Scientist: The target is a dystroglycan-type cadherin-like domain-containing protein from Criblamydia sequanensis, possibly just one domain of it.

Target: MTFPCPAPTSTPIPDLVLPSLGGDPYTYDVSSSFTSPCGQPITFSAVGLPPGSSINPATGLISGTANGSQIWNVTVTATTICGQTSQSFTMDFSSD

Starting nanobody: QVQLQESGGGLVQPGGSLRLSCAASGRTFSDDWASWFRQAPGKEREFVATANWSGERKFYADSVQGRFTVSRDNAKNTVYLQMNSLKPEDTAVYYCAILVLEADGKYRFYWGQGTQVTVSS

Here is the predicted structure of the unmutated complex.
């Protein structure tokens, strides 16, 4: 093969609003915002997640509990052997 | 206004099966995620299962993997949870929740009122 495949591409991740004052569990799959153009496996990572929340690196499923009344700025990165791309969004756990 | 109503709960013996239903109303749904959560007495509410609109992406809590199946009948706006090989530890109030992509481009959660499942001999 004379050319490597392109890095992953992305579309905006919708912001999440969870009108809870804390303690409620949640899930949010962000994988649909990312495409591997040549079908390489994507490894997902995230920074800025609420405390107690994590992302599954193989699936892109974010899960945790909605603790605290705060707006969290999250950046998700999709990485393949061909490169990476990132998208940022908010998780709004404030209620009013 | 989105409204969710769970049904199908009840008393069942260990090893038995139940199918929960969650009827959604108030809009036509697309680009949403339908989920089941549960809360046992004295415990925090926990995730059980989720499926996207197409049913192509489904995720389960480890404690129910292989025993529970989430499914959807989108023509009826109804989400199901098939629960097989039930154990006393599955006793809880089961809540339907739907994560809806709203017109402003944000996802929001809506909750049902819950249905009781009791697994006891």
């Amino acid at each position: 093969m004379t050319f490597p495949c392109p890095a992953p591409t992305s579309t905006p991740i919708p912001d999440l609003v969870l009108p809870s004052l804390g303690g409620d569990p949640y899930t949010y799959d962000v994988s649909s915002s990312f495409t591997s153009p040549c079908g390489q496996p994507i490894t997902f990572s995230a920074v800025g997640l609420p405390p107690g929340s994590s992302i599954n690196p193989a699936t892109g499923l974010i899960s945790g509990t909605a603790n605290g009344s705060q707006i969290w700025n999250v950046t998700v990165t999709a990485t393949t052997i061909c490169g990476q791309t990132s998208q940022s969004f908010t998780m709004d756990f404030s209620s009013d | 206004q989105v409204q969710l109503q769970e049904s199908g709960g009840g008393l069942v013996q260990p090893g038995g099966s139940l199918r929960l239903s969650c009827a959604a109303s108030g809009r036509t749904f697309s680009d949403d995620w339908a989920s089941w959560f549960r809360q046992a007495p004295g415990k925090e509410r926990e995730f059980v299962a989720t499926a996207n609109w197409s049913g192509e992406r489904k995720f389960y809590a480890d404690s129910v993997q292989g025993r529970f199946t989430v499914s959807r009948d989108n023509a009826k706006n109804t989400v199901y949870l098939q629960m097989n090989s039930l154990k006393p530890e599955d006793t809880a109030v089961y809540y339907c929740a739907i994560l809806v992509l709203e017109a402003d481009g944000k996802y929001r959660f809506y909750w049902g009122q819950g249905t009781q499942v009791t697994v006891s001999s």

Where is the site?

Colleague: Numbering each chain sequentially, it covers the target's P14 to L18 and D24 to D29, mostly strand, plus S31, S32, T59 and L61. Structures and mutation effects alike come from a prediction model, not from measurement.

Scientist: The binder's F109, in CDR3, rests against target L18 and Y26. Would F109V be expected to raise or lower binding?

Colleague: Lower it sharply, most likely. The mutant has no reliable pose. Valine may be too short to reach the target and offers no polar contact instead.

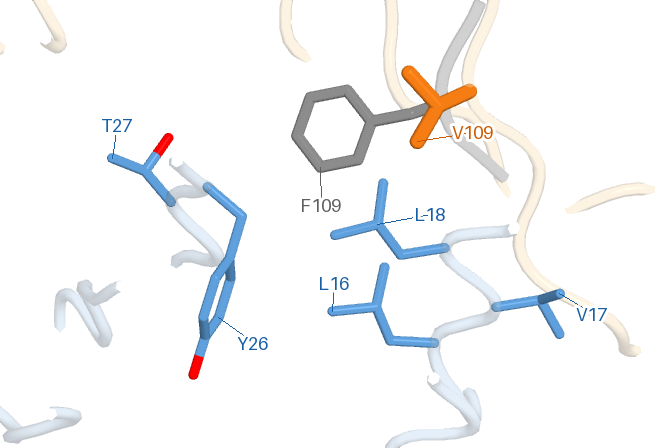
F109V laid onto the earlier pose near target L18 and Y26, with the old side chain gray, the new one orange and target residues blue. In every panel, a dashed line is a polar contact in that particular model; the text goes by what most predictions agree on, which may be fewer bonds.

Scientist: In CDR3, L101 touches target P14, while Y107 touches P14 and Y28 and forms backbone hydrogen bonds with D15 and V17. Does predicted binding survive L101R/Y107M?

Colleague: Yes, and it improves, making this the working design. Those contacts persist and M107 adds target L16, though binder K106 leaves D15. Flexible methionine may fit this hydrophobic patch better, but this mutant cannot separate the mutations.

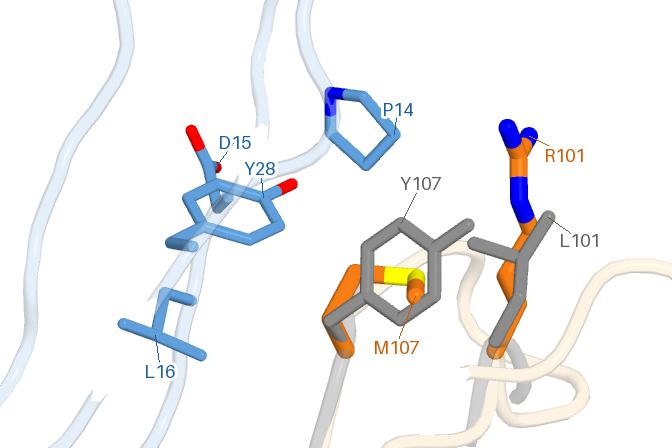
L101R/Y107M beside target P14, D15, L16 and Y28.

Scientist: M107 now lies against target P14, L16 and Y28. Does M107F cost any predicted binding?

Colleague: Yes, some is lost, so methionine stays. Binder K106 regains D15, but F107 misses L16, as tyrosine did. A rigid ring may be unable to bend toward it.

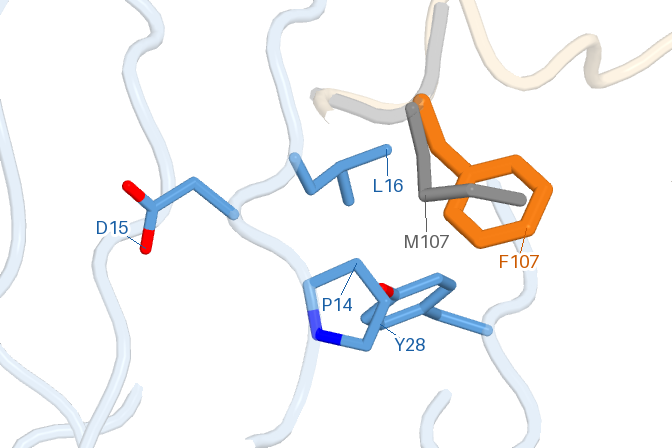
M107F beside target P14, D15, L16 and Y28.

Scientist: G55, in CDR2, has no steady target contact. Would G55K be expected to strengthen or weaken binding?

Colleague: Strengthen it, most likely, and it joins the working design. K55 reaches target S32. Its length probably extends the interface, and its charge may suit this acidic target.

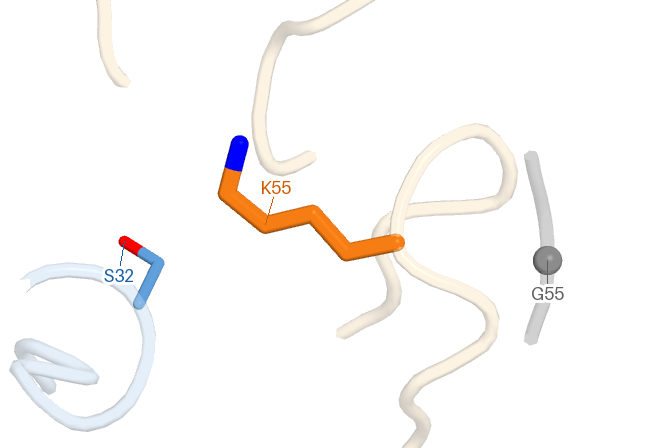
G55K beside target S32, with the old binder laid onto the new pose.

Scientist: Binder R101 touches target P14, and R108 touches V17. Does modelled binding stay intact with R101L/R108Y?

Colleague: Yes, about the same, so the working design stands. Both contacts remain, and binder K106 regains D15. Neither arginine's charge seems essential, which hints that methionine drove the L101R/Y107M gain.

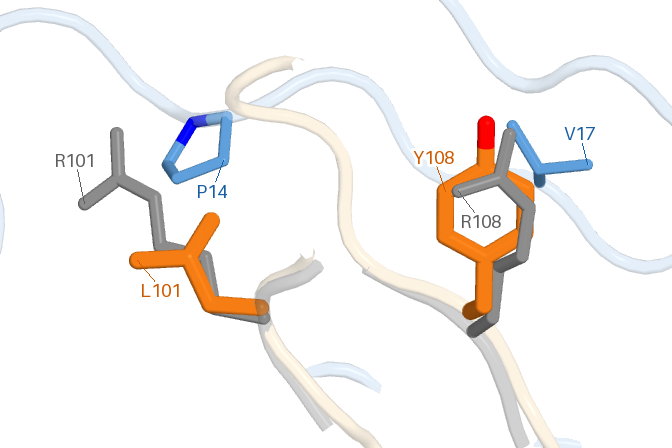
R101L/R108Y beside target P14 and V17.

Scientist: S35, in CDR1, only grazes target T27. Is there a predicted cost to S35I?

Colleague: Yes, binding drops, and serine stays. Isoleucine still only grazes T27, so the contacts don't explain the loss.

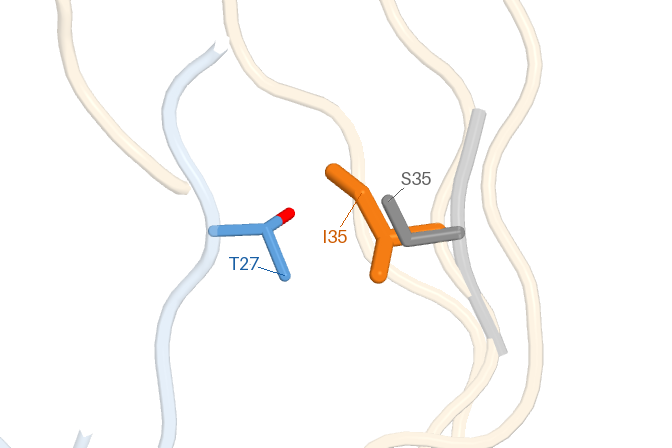
S35I beside target T27.

Scientist: From that same serine near T27, would S35L be expected to raise or lower binding?

Colleague: Lower it, most likely. Leucine gets no better hold on T27, while binder K55 leaves S32 and R57 packs less against D29. Both substitutions may crowd a spot suited to something small, so we keep S35.

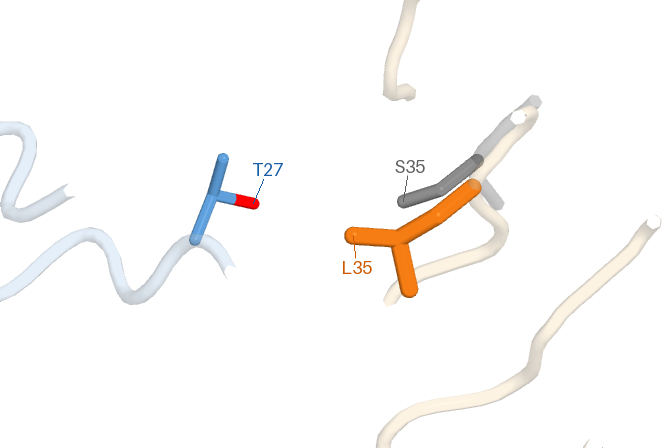
S35L beside target T27.

Scientist: Back to R108, against target V17. Does predicted binding survive R108Y alone?

Colleague: Yes, essentially unchanged, and the working design keeps arginine. Tyrosine also touches V17, and binder K106 picks up D15. Either long side chain apparently covers the valine adequately.

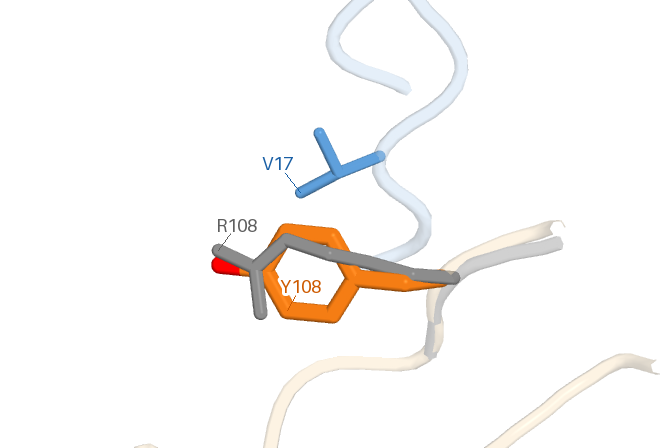
R108Y beside target V17.

Scientist: With K55 present, M107 still touches target P14, L16 and Y28. Does M107F cost modelled binding in this background?

Colleague: Yes, a great deal, so it is dropped. Again L16 is lost and binder K106 gains D15. That supports methionine's fit, though the contacts don't explain the larger penalty.

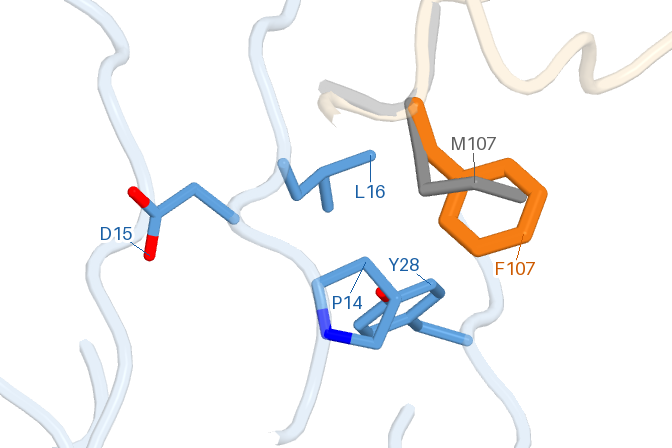
M107F beside target P14, D15, L16 and Y28.

Scientist: F59, in CDR2, covers target D29, T59 and L61, and R101 touches P14. Which way is F59L/R101K expected to move binding?

Colleague: Far down, so neither is kept. Binder L59 loses D29 and K101 scarcely reaches P14, although binder F47 gains L61. Thinner coverage at either spot could be responsible.

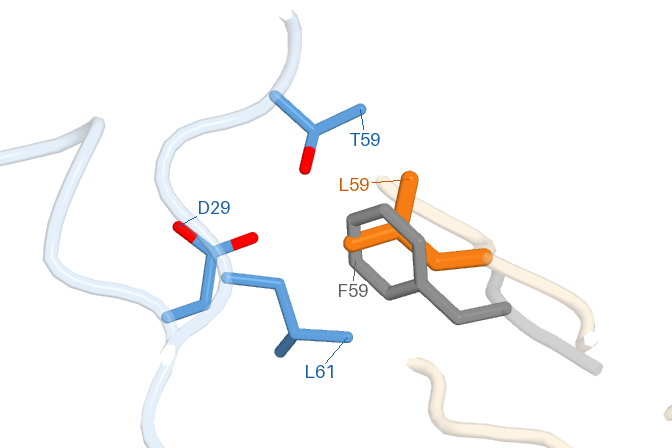
F59L beside target D29, T59 and L61.

Scientist: M107 sits among target P14, L16 and Y28, its backbone paired with D15 and V17. Does predicted binding withstand M107D?

Colleague: No, it weakens drastically, and methionine remains. No dependable pose emerges. Aspartate probably puts a poorly solvated charge into a hydrophobic patch, near acidic D15.

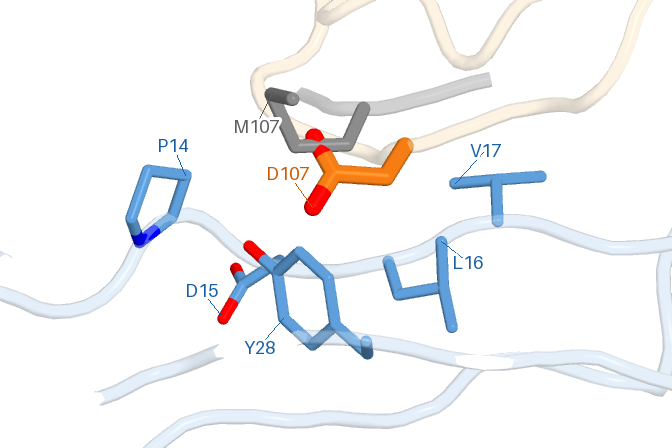
M107D laid onto the earlier pose beside target P14, D15, L16, V17 and Y28.

Scientist: In the working design, F109 leans on target L18. Does F109Q cost anything in the prediction?

Colleague: No, it gains a lot of binding and becomes the working design. Q109 hydrogen-bonds to the backbone of target P25. Binder W111 now lies against D24 and hydrogen-bonds to it, while R108 leaves V17. Glutamine's amide probably satisfies the strand's edge as neither phenylalanine nor valine can.

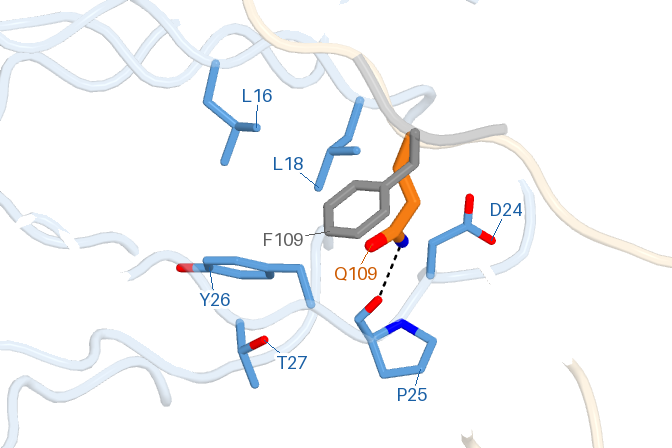
F109Q near target L18, D24, P25 and Y26.

Scientist: Binder F59 still covers target D29, T59 and L61, with R101 on P14. Would F59M/R101Y be expected to raise or lower binding?

Colleague: Lower it greatly, most likely, so we keep neither. Both positions retain their partners, and new contacts include a salt bridge from binder K106 to D15, though R57 packs less against D29. The contacts don't readily explain so large a loss, and either mutation could cause it.

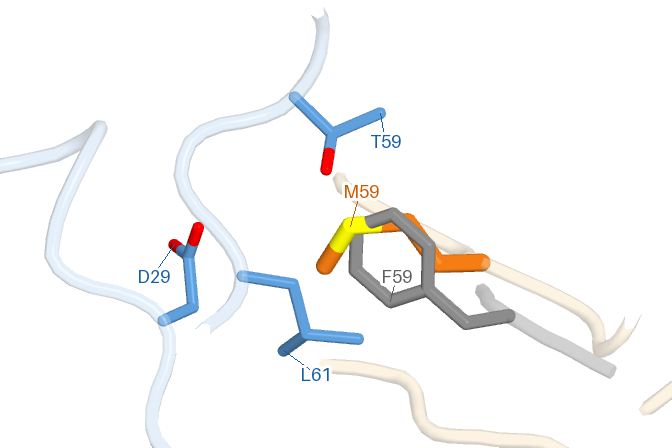
F59M beside target D29, T59 and L61.

Scientist: R57, in CDR2, forms a salt bridge with target D29 and hydrogen bonds to S31 and the T59 backbone. Binder F59 covers D29, T59 and L61. Does modelled binding survive R57E/F59L?

Colleague: No, it falls steeply, and the working design stands. E57 loses those bonds and puts negative charge near D29, binder L59 keeps only L61, and W111 loses its hydrogen bond to D24. Repulsion is plausible, but the leucine may contribute too.

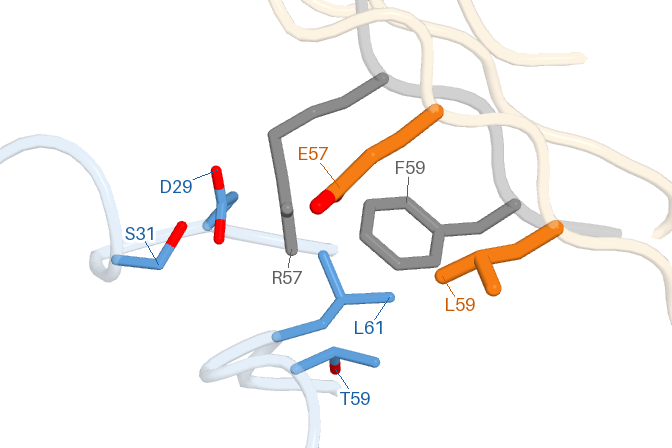
R57E/F59L beside target D29, S31, T59 and L61.

Scientist: T50, in CDR2, just brushes target T27. Does T50Y carry a predicted cost?

Colleague: Yes, a large one, so threonine stays. Y50 hydrogen-bonds to D29 and touches L61, while binder W33 gains Y28 and S35 bonds to T27. But binder F59 loses D29, so the bulky ring may disrupt a better arrangement.

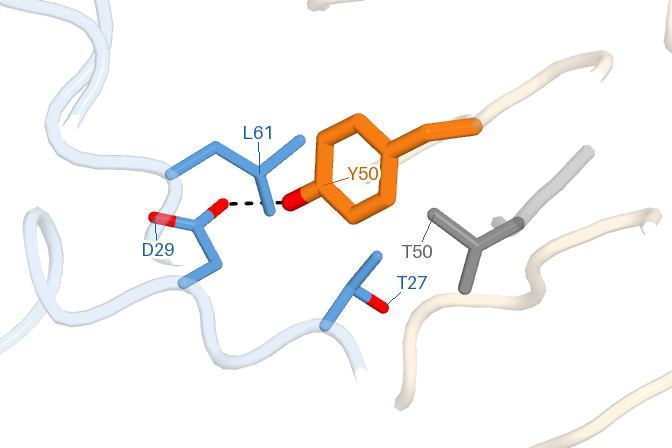
T50Y beside target T27, D29 and L61.

Scientist: W33, in CDR1, lies against target D29, and R101 against P14. Would W33H/R101G be expected to help or hurt binding?

Colleague: Hurt it badly, most likely. H33 still touches D29, but G101 leaves P14 and binder R57 packs less against D29. Binder S35, N52 and L99 gain contacts with T27, D29 and L16 respectively, apparently without compensating. Either smaller residue could be responsible, and neither is kept.

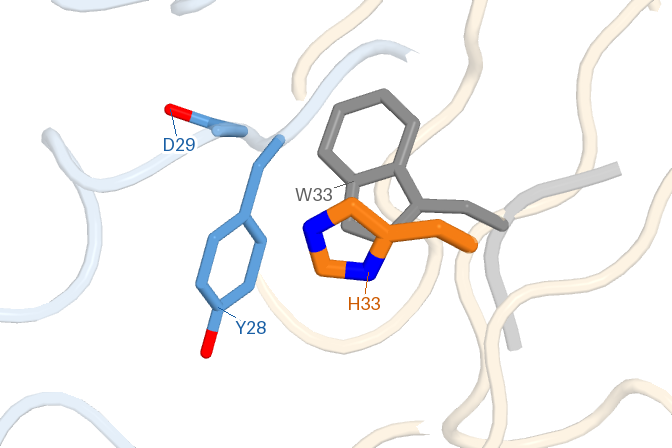
W33H beside target Y28 and D29.

Scientist: Which design comes out best overall?

Colleague: The one carrying G55K/L101R/Y107M/F109Q, with a confidently modelled interface and far better predicted binding than the start.

Final nanobody: QVQLQESGGGLVQPGGSLRLSCAASGRTFSDDWASWFRQAPGKEREFVATANWSKERKFYADSVQGRFTVSRDNAKNTVYLQMNSLKPEDTAVYYCAILVREADGKMRQYWGQGTQVTVSS

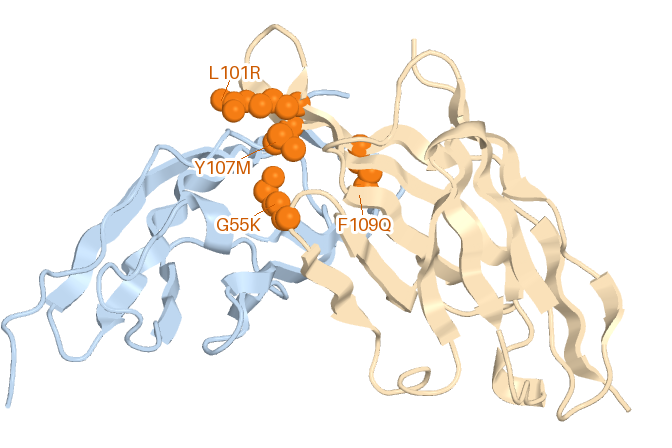
The whole final complex, with the target pale blue, the binder pale orange and side chains that differ from the start as orange spheres.

Scientist: So what does this target want from a binder?

Colleague: In CDR3, the predictions favor backbone pairing with target D15 and V17, flexible hydrophobic M107 against P14, L16 and Y28, and polar Q109 at the P25 backbone, with W111 beside D24. Binder F37, R45 and F47 cover target P25 to T27, though their importance is untested.

Around target D29, they favor keeping aromatic W33 and F59 and positive R57, although these were only changed in pairs of mutations. Long, positive K55 suits the edge at S32. Position 108 takes arginine or tyrosine, and 101 appears to take arginine or leucine.

They disfavor aromatic or acidic residues at 107, valine at 109, bulk at 35 or 50, and probably negative charge facing D29. Extra contacts alone do not guarantee better predicted binding.